Residue-by-residue notes on a helical minibinder against glucokinase

The target is glucokinase from Gammaproteobacteria, the enzyme that phosphorylates glucose; the chain used here may be only one domain of it. All structures and outcomes below come from computation, not from experiments, so whether any of these designs really binds is unknown.

Target sequence: MNNDNKRSAGGLGLVGDIGGTNARFALWRGQRLDSIEVLACADYPRPELAVRDYLARIGESVANIDSVCLAGAGPVGAADFRFTNNHWVINRAAFREELGLDHLLLVN

The site is mostly strand. The target's G13, V15, S67, V68, C69, A71, L105 and V107 form a largely nonpolar surface, F25, A26, L33 and I36 add a greasy pocket, and W28 offers a broad aromatic face. D17 and R24 supply the charge.

The binder is a 92-residue helical protein, and its first helix makes essentially all the contacts. In the starting design, I5 and L6 cover the nonpolar strands, Y7, A8 and T11 meet W28, F12 fills the pocket, H9 sits by C69, A71 and V107, K13 pairs with D17, L16 lies against D17 and R24, and D20 forms a salt bridge with R24.

Starting design: SKYDILYAHLTFKLGLLLDDYKEGKISKEEFMRRFINIIKDYLPEKKLREIERKLKEAKSPEELEKVKEVALSFLSEELDKAEAAAERAAAQ

Structure prediction before any mutation:
């Protein structure tokens, strides 16, 4: 029986720098960045899918990620974060729920 | 905590910026401007002026890497203060 619930293990951080063409992601593990990857924004209808593909590429389970910080160009005050330089929109509540996050920060 | 992921974000952004400079994608002047812009909301003005001076004085990528580490040390200190203040407020 797999006993890997969120109470039994420390979570990982994921950081992203979202541009118009490319999204760059890395993990925050052990107070160090690792596993930097570049994905084309055009290949993904939603940023949640880009994050899932990133994690799949590096062999990491989404269940282990508890915190995300993404940087991008867009107004920060609404329930939706709309990127001004690509086609992505993040609904904060939906993004947190889909990825199972304790913390989501969206910054300029 | 949100302070941990914010620190990770700042570490990532500064690292990517330095990589862009090393690869010739931006000038030193643009590098310095963007560096200050990334950190300006998190440090007091005195610390910002110190970092700006160090960036101007640096002559090599290795020296810029050291300036990045100084900036991250200042950011860690300020984020620790912010976290402690938030904990005190939550305890009231």
């Amino acid at each position: 029986m797999n006993n890997d619930n969120k109470r039994s293990a420390g979570g990982l951080g994921l950081v992203g720098d979202i541009g118009g063409t490319n999204a760059r992601f890395a993990l925050w593990r052990g107070q160090r960045l690792d596993s930097i990857e570049v994905l084309a924004c055009a290949d993904y209808p939603r940023p949640e899918l880009a994050v899932r593909d990133y994690l799949a590429r590096i062999g990491e389970s989404v269940a282990n990620i508890d915190s995300v910080c993404l940087a991008g160009a867009g107004p920060v005050g609404a329930a939706d974060f709309r990127f001004t330089n690509n086609h992505w929109v993040i609904n904060r509540a939906a993004f947190r729920e889909e990825l199972g996050l304790d913390h989501l920060l969206l910054v300029n | 905590s949100k302070y941990d992921i914010l620190y990770a974000h700042l570490t990532f952004k500064l690292g990517l910026l330095l990589d862009d400079y090393k690869e010739g994608k931006i000038s030193k002047e643009e590098f310095m401007r963007r560096f200050i812009n990334i950190i300006k909301d998190y440090l007091p003005e005195k610390k910002l002026r110190e970092i700006e001076r160090k960036l101007k004085e640096a002559k090599s990528p290795e020296e810029l890497e050291k300036v990045k580490e100084v900036a991250l040390s200042f950011l860690s200190e300020e984020l620790d203060k912010a976290e402690a203040a938030a904990e005190r407020a939550a305890a009231q």

Each mutant below is compared with the working design, meaning the best one so far.

1. The first mutant carries two substitutions in helix 1, D4W and L16Y. It is a far poorer predicted binder, so the start remains the working design. In the start, the binder's D4 only grazes the target's W28, while L16 rests on D17 and R24. The mutant has no reliable predicted placement, so new contacts can't be read. Extra aromatic bulk may fit badly here, but the pair can't be separated.

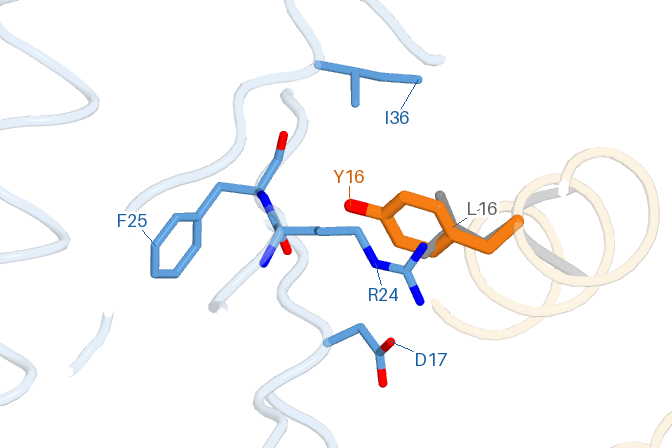
Close-up of L16Y laid onto the earlier design's pose, with the old side chain in gray, the new one in orange and the target's D17, R24, F25 and I36 in blue. Throughout, dashed lines are the polar contacts of just the one model drawn; the description keeps to bonds found in a majority of the models.

2. K13L stands alone in this mutant, which is about an equal predicted binder; the substitution isn't carried forward. The binder's K13 has a salt bridge with the target's D17 and also touches A71. L13 keeps both neighbors but loses the charge pairing. Better nonpolar contact with A71 may offset that loss. Nearby, H9 gains contact with L70 and T11 loses W28.

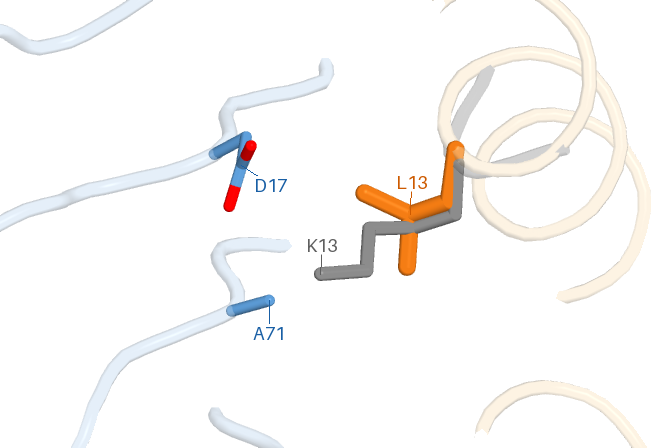
Close-up of K13L beside the target's D17 and A71.

3. Next come I5K, Y7R and F12M together. The result is a far poorer predicted binder, and the working design stands. I5 lies on the target's nonpolar strand surface, Y7 on W28, and F12 in the pocket lined by V15, F25, A26, L33 and I36. No trustworthy pose emerges for the mutant. Placing a lysine's charge on that nonpolar surface is a likely cost, though any of the three could be responsible.

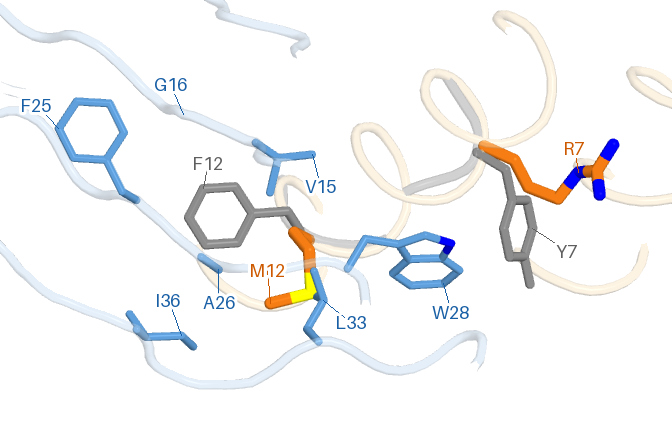
Close-up of F12M and Y7R laid onto the earlier design's pose, near the target's V15, G16, F25, A26, W28, L33 and I36.

4. H9G is a single substitution in the middle of the binding helix. This mutant is a better predicted binder and becomes the working design. H9 leans on the target's C69, A71 and V107; G9 has no side chain and makes only slight contact with V15 and C69. The gain therefore arrives with less contact, not more. One inference is that a polar ring suits this nonpolar patch poorly, and removing it lets the helix settle.

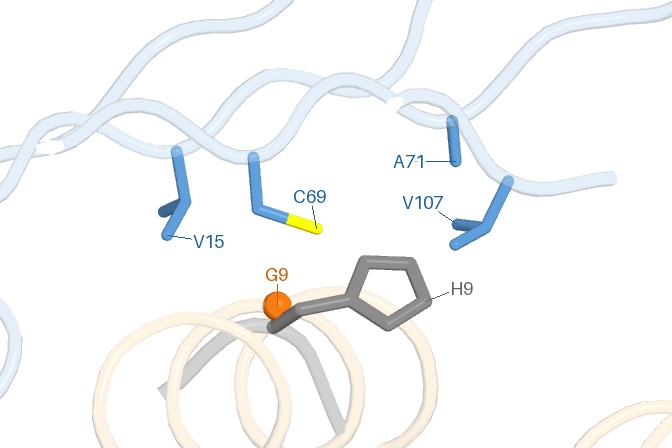
Close-up of H9G near the target's V15, C69, A71 and V107.

5. With G9 in place, the next mutant combines G9D, L16W and Y42L. It turns out a far poorer predicted binder, and none of the three is kept. G9 sits by V15 and C69, L16 by D17 and R24, and Y42, out in a loop, just reaches V107. The mutant's pose is too uncertain to compare contacts. An aspartate's charge beside V15 and C69 is an unfavorable match, but L16W could matter as much.

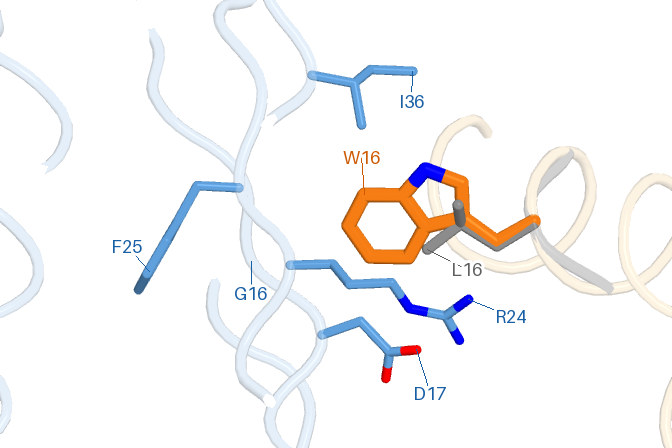
Close-up of L16W laid onto the earlier design's pose, with the target's G16, D17, R24, F25 and I36.

6. L6D, L16H and D20E all fall on the binding helix. Together they give a far poorer predicted binder, leaving the working design unchanged. L6 covers the target's L105, L16 lies on D17 and R24, and D20 pairs with R24. Again the prediction gives no dependable placement. L6D sets a charge against a leucine, a plausible cost; D20E at least retains the negative charge. The shares of blame remain unknown.

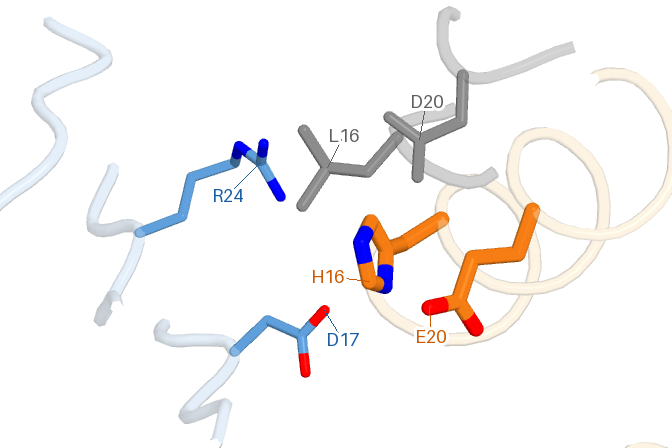
Close-up of L16H and D20E near the target's D17 and R24.

7. Y3F and D19G are both in helix 1, but neither residue has a steady contact with the target. Even so, this mutant is a better predicted binder, and both substitutions join H9G in the working design. F3 and G19 don't touch the target steadily either, so the contacts don't explain the gain. Nor can it be assigned to one of the pair.

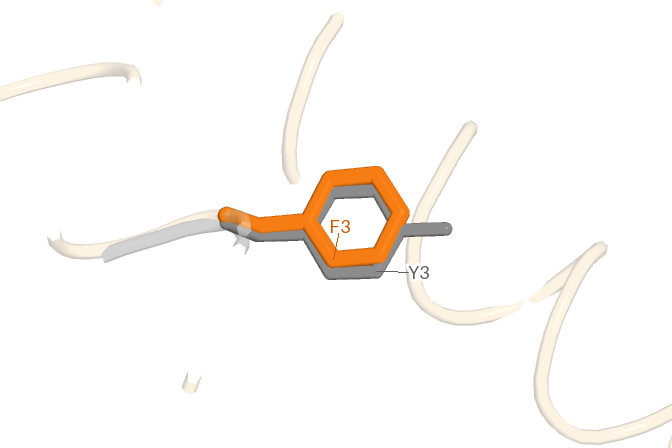
Close-up of Y3F, with no target residue near enough to be drawn.

8. K54R lies in helix 3, away from the target. As a predicted binder the mutant is on a par with the working design, which stays as it is. Neither K54 nor R54 has a steady target contact, and both side chains are positively charged, so little change is a reasonable result.

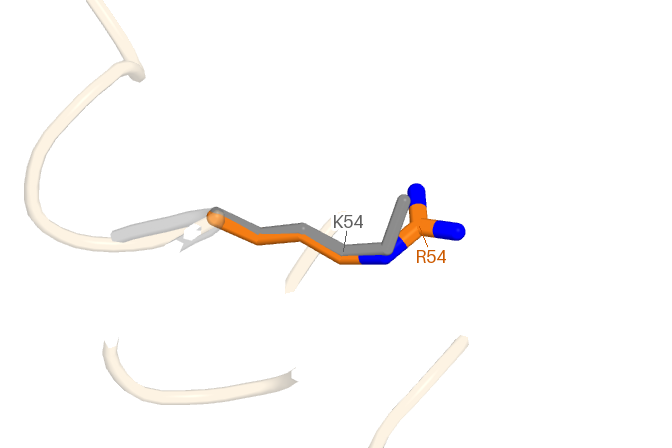
Close-up of K54R, with no target residue near enough to be drawn.

9. K13L returns, now alongside G15T and R34Q. This mutant is a better predicted binder, and all three substitutions are carried forward. In the working design, K13 touches the target's A71 but no longer pairs with D17; L13 reaches both. G15 has no steady contact, whereas T15 packs against L33. R34, in helix 2, is off the interface before and after. The added nonpolar contact at 13 and 15 may help, but the trio isn't separated, and K13L alone made little difference in the starting design.

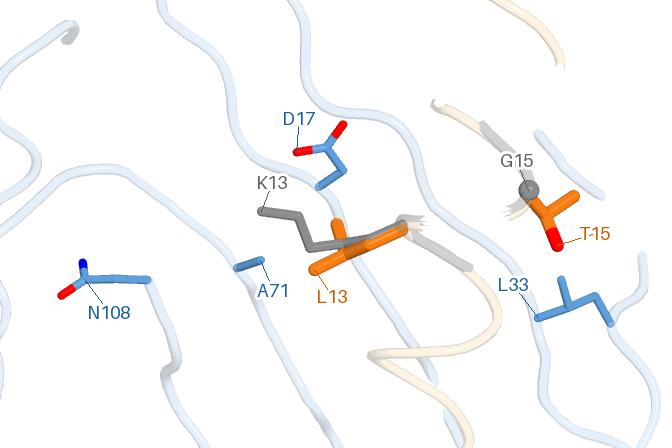
Close-up of K13L and G15T near the target's D17, L33, A71 and N108.

10. Three substitutions, D4R, A8M and T11M, cluster around the target's W28. The mutant is a far poorer predicted binder, so they are dropped. R4 still only brushes W28, and M8 stays against it as A8 did. M11 keeps W28 but loses L33, while I5 loses G13 and Y7 loses W28. The larger methionines may crowd this area and push neighbors away, though D4R can't be excluded.

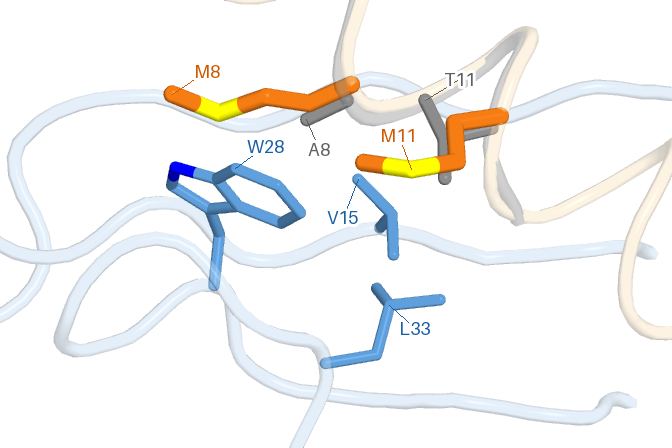
Close-up of A8M and T11M near the target's V15, W28 and L33.

11. K2I sits near the start of the binding helix. It leaves the mutant an essentially equal predicted binder, and the working design keeps K2. K2 lightly touches the target's H103 and L105; I2 packs more firmly on H103. That extra contact at the rim brings no predicted gain.

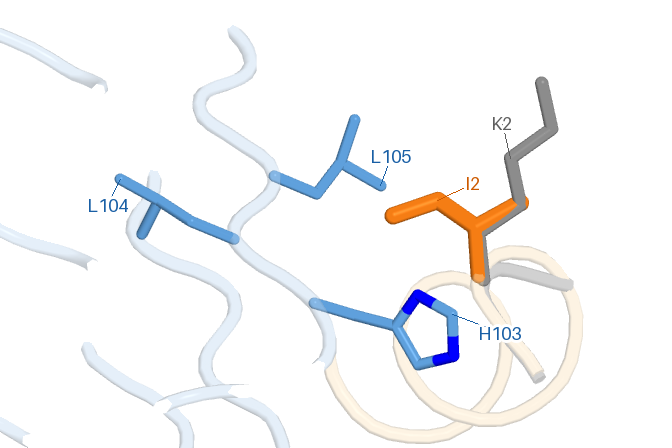
Close-up of K2I near the target's H103, L104 and L105.

12. L6M and F12A both trim or reshape nonpolar side chains. Here the outcome is a far poorer predicted binder, and neither is kept. M6 still covers the target's L105. A12, however, retains V15 and gains W28 while losing the rest of F12's pocket: G16, R24, F25, A26, L33 and I36. The binder shifts, and I5 gives up G13, V68 and C69. The small alanine probably leaves the pocket underfilled, although L6M changes at the same time.

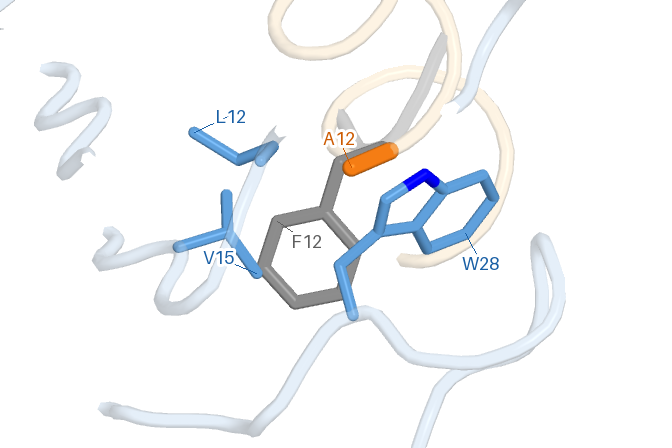
Close-up of F12A, the old binder laid onto the new pose, with the target's L12, V15 and W28.

13. L13Q is paired with E83P, a substitution in helix 4 far from the interface. The pair makes a far poorer predicted binder, and the working design holds. L13 rests on the target's D17 and A71; in a different pose, Q13 hydrogen-bonds to W28 and packs on W28 and Q31. A polar side chain may suit A71 less well, but proline often disrupts helices, so E83P is an equally fair suspect.

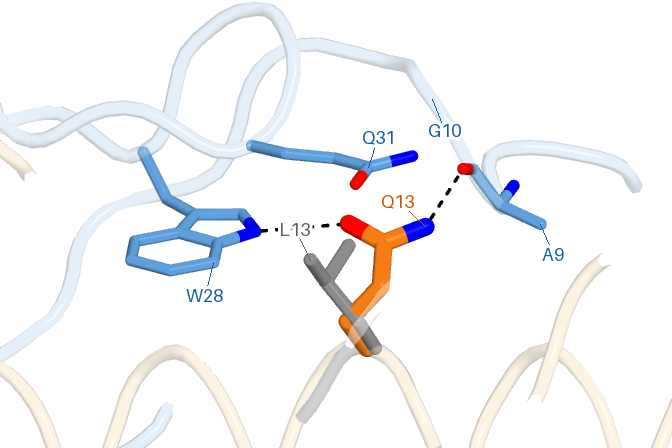
Close-up of L13Q, the old binder laid onto the new pose, with the target's A9, G10, W28 and Q31.

14. Y42I is a lone loop substitution. The mutant and the working design are about equal as predicted binders, so Y42 stays. Y42 only skims the target's V107, and I42 has no steady contact at all. Losing so light a touch seems to cost little.

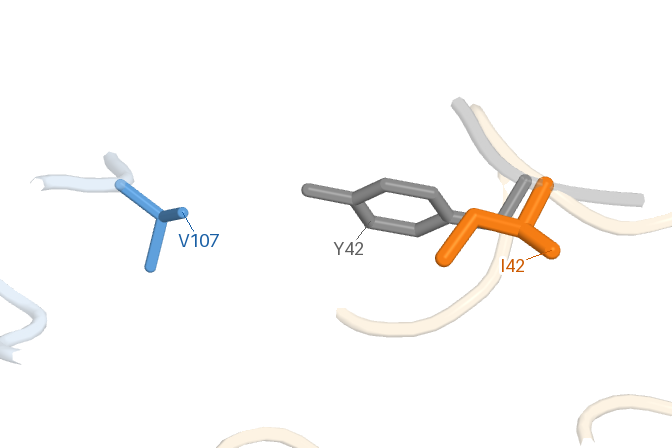
Close-up of Y42I near the target's V107.

15. T11R and L16Y come together on the binding helix. They yield a far poorer predicted binder and are not kept. R11 holds the target's L33 but loses W28; Y16 holds R24, gains I36 and loses D17. T15 also leaves L33, and the salt bridge between the binder's D20 and the target's R24 disappears. New contacts from K2 to H103 and F12 to D17 don't compensate. The bulkier side chains may disturb their neighbors, but their effects are mixed.

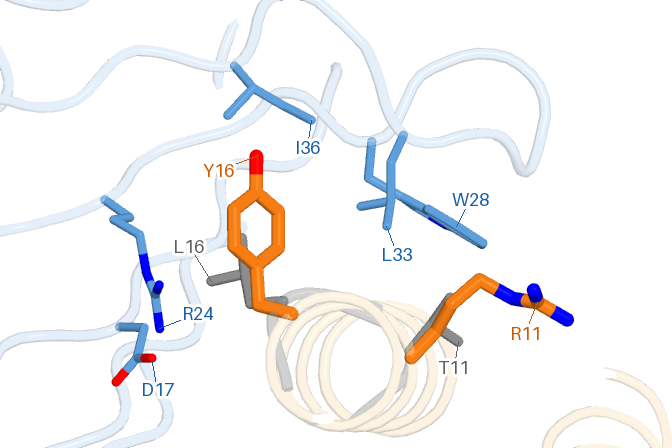
Close-up of L16Y and T11R near the target's D17, R24, W28, L33 and I36.

16. L16Y appears again, this time with E83D. The mutant is a far poorer predicted binder, and L16 and E83 both remain. Y16 keeps the target's R24 but loses D17, which F12 now touches. E83D preserves charge at a residue with no steady target contact, so L16Y is the likelier cause, though not a proven one. Tyrosine's bulk may be a poor fit here.

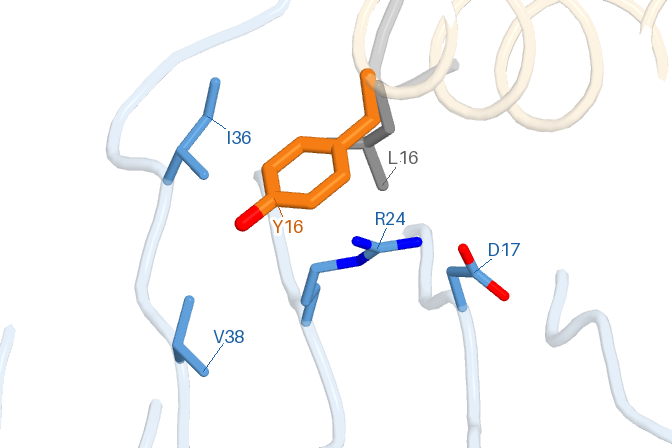
Close-up of L16Y near the target's D17, R24, I36 and V38.

The best design overall is the working design from mutant 9, carrying Y3F, H9G, K13L, G15T, D19G and R34Q. It is a far better predicted binder than the start, with a confident predicted interface.

Final design: SKFDILYAGLTFLLTLLLGDYKEGKISKEEFMRQFINIIKDYLPEKKLREIERKLKEAKSPEELEKVKEVALSFLSEELDKAEAAAERAAAQ

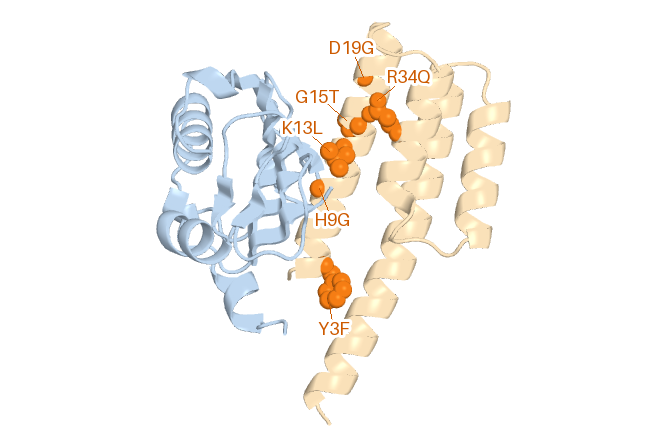
The whole final complex, target in pale blue and binder in pale orange, with side chains that differ from the start as orange spheres.

What does this target want from a binder? The predictions favor one helix with a mostly nonpolar face. I5 and L6 suit the nonpolar strands, and F12 fills the pocket around F25, L33 and I36; every mutant that altered these positions fared far worse, always with other changes present. Y7, A8 and T11 serve W28, where larger or charged replacements appeared only in poor combinations.

Position 9 gives the clearest lesson: glycine beats histidine on its own, and aspartate appears only in a failed group. At 13, leucine is neutral alone and part of a winning trio, while glutamine's poor showing is clouded by a proline. T15 adds contact with L33 but was never tested alone. Keep leucine at 16, since tyrosine, tryptophan and histidine all sit in far poorer mutants, and keep an acid at 20 to pair with R24.

Avoid placing charge on the nonpolar strands or bulk around L16. Expect little from 2, 42 and 54, where single substitutions changed almost nothing. And remember that Y3F and D19G came with a gain the contacts can't explain.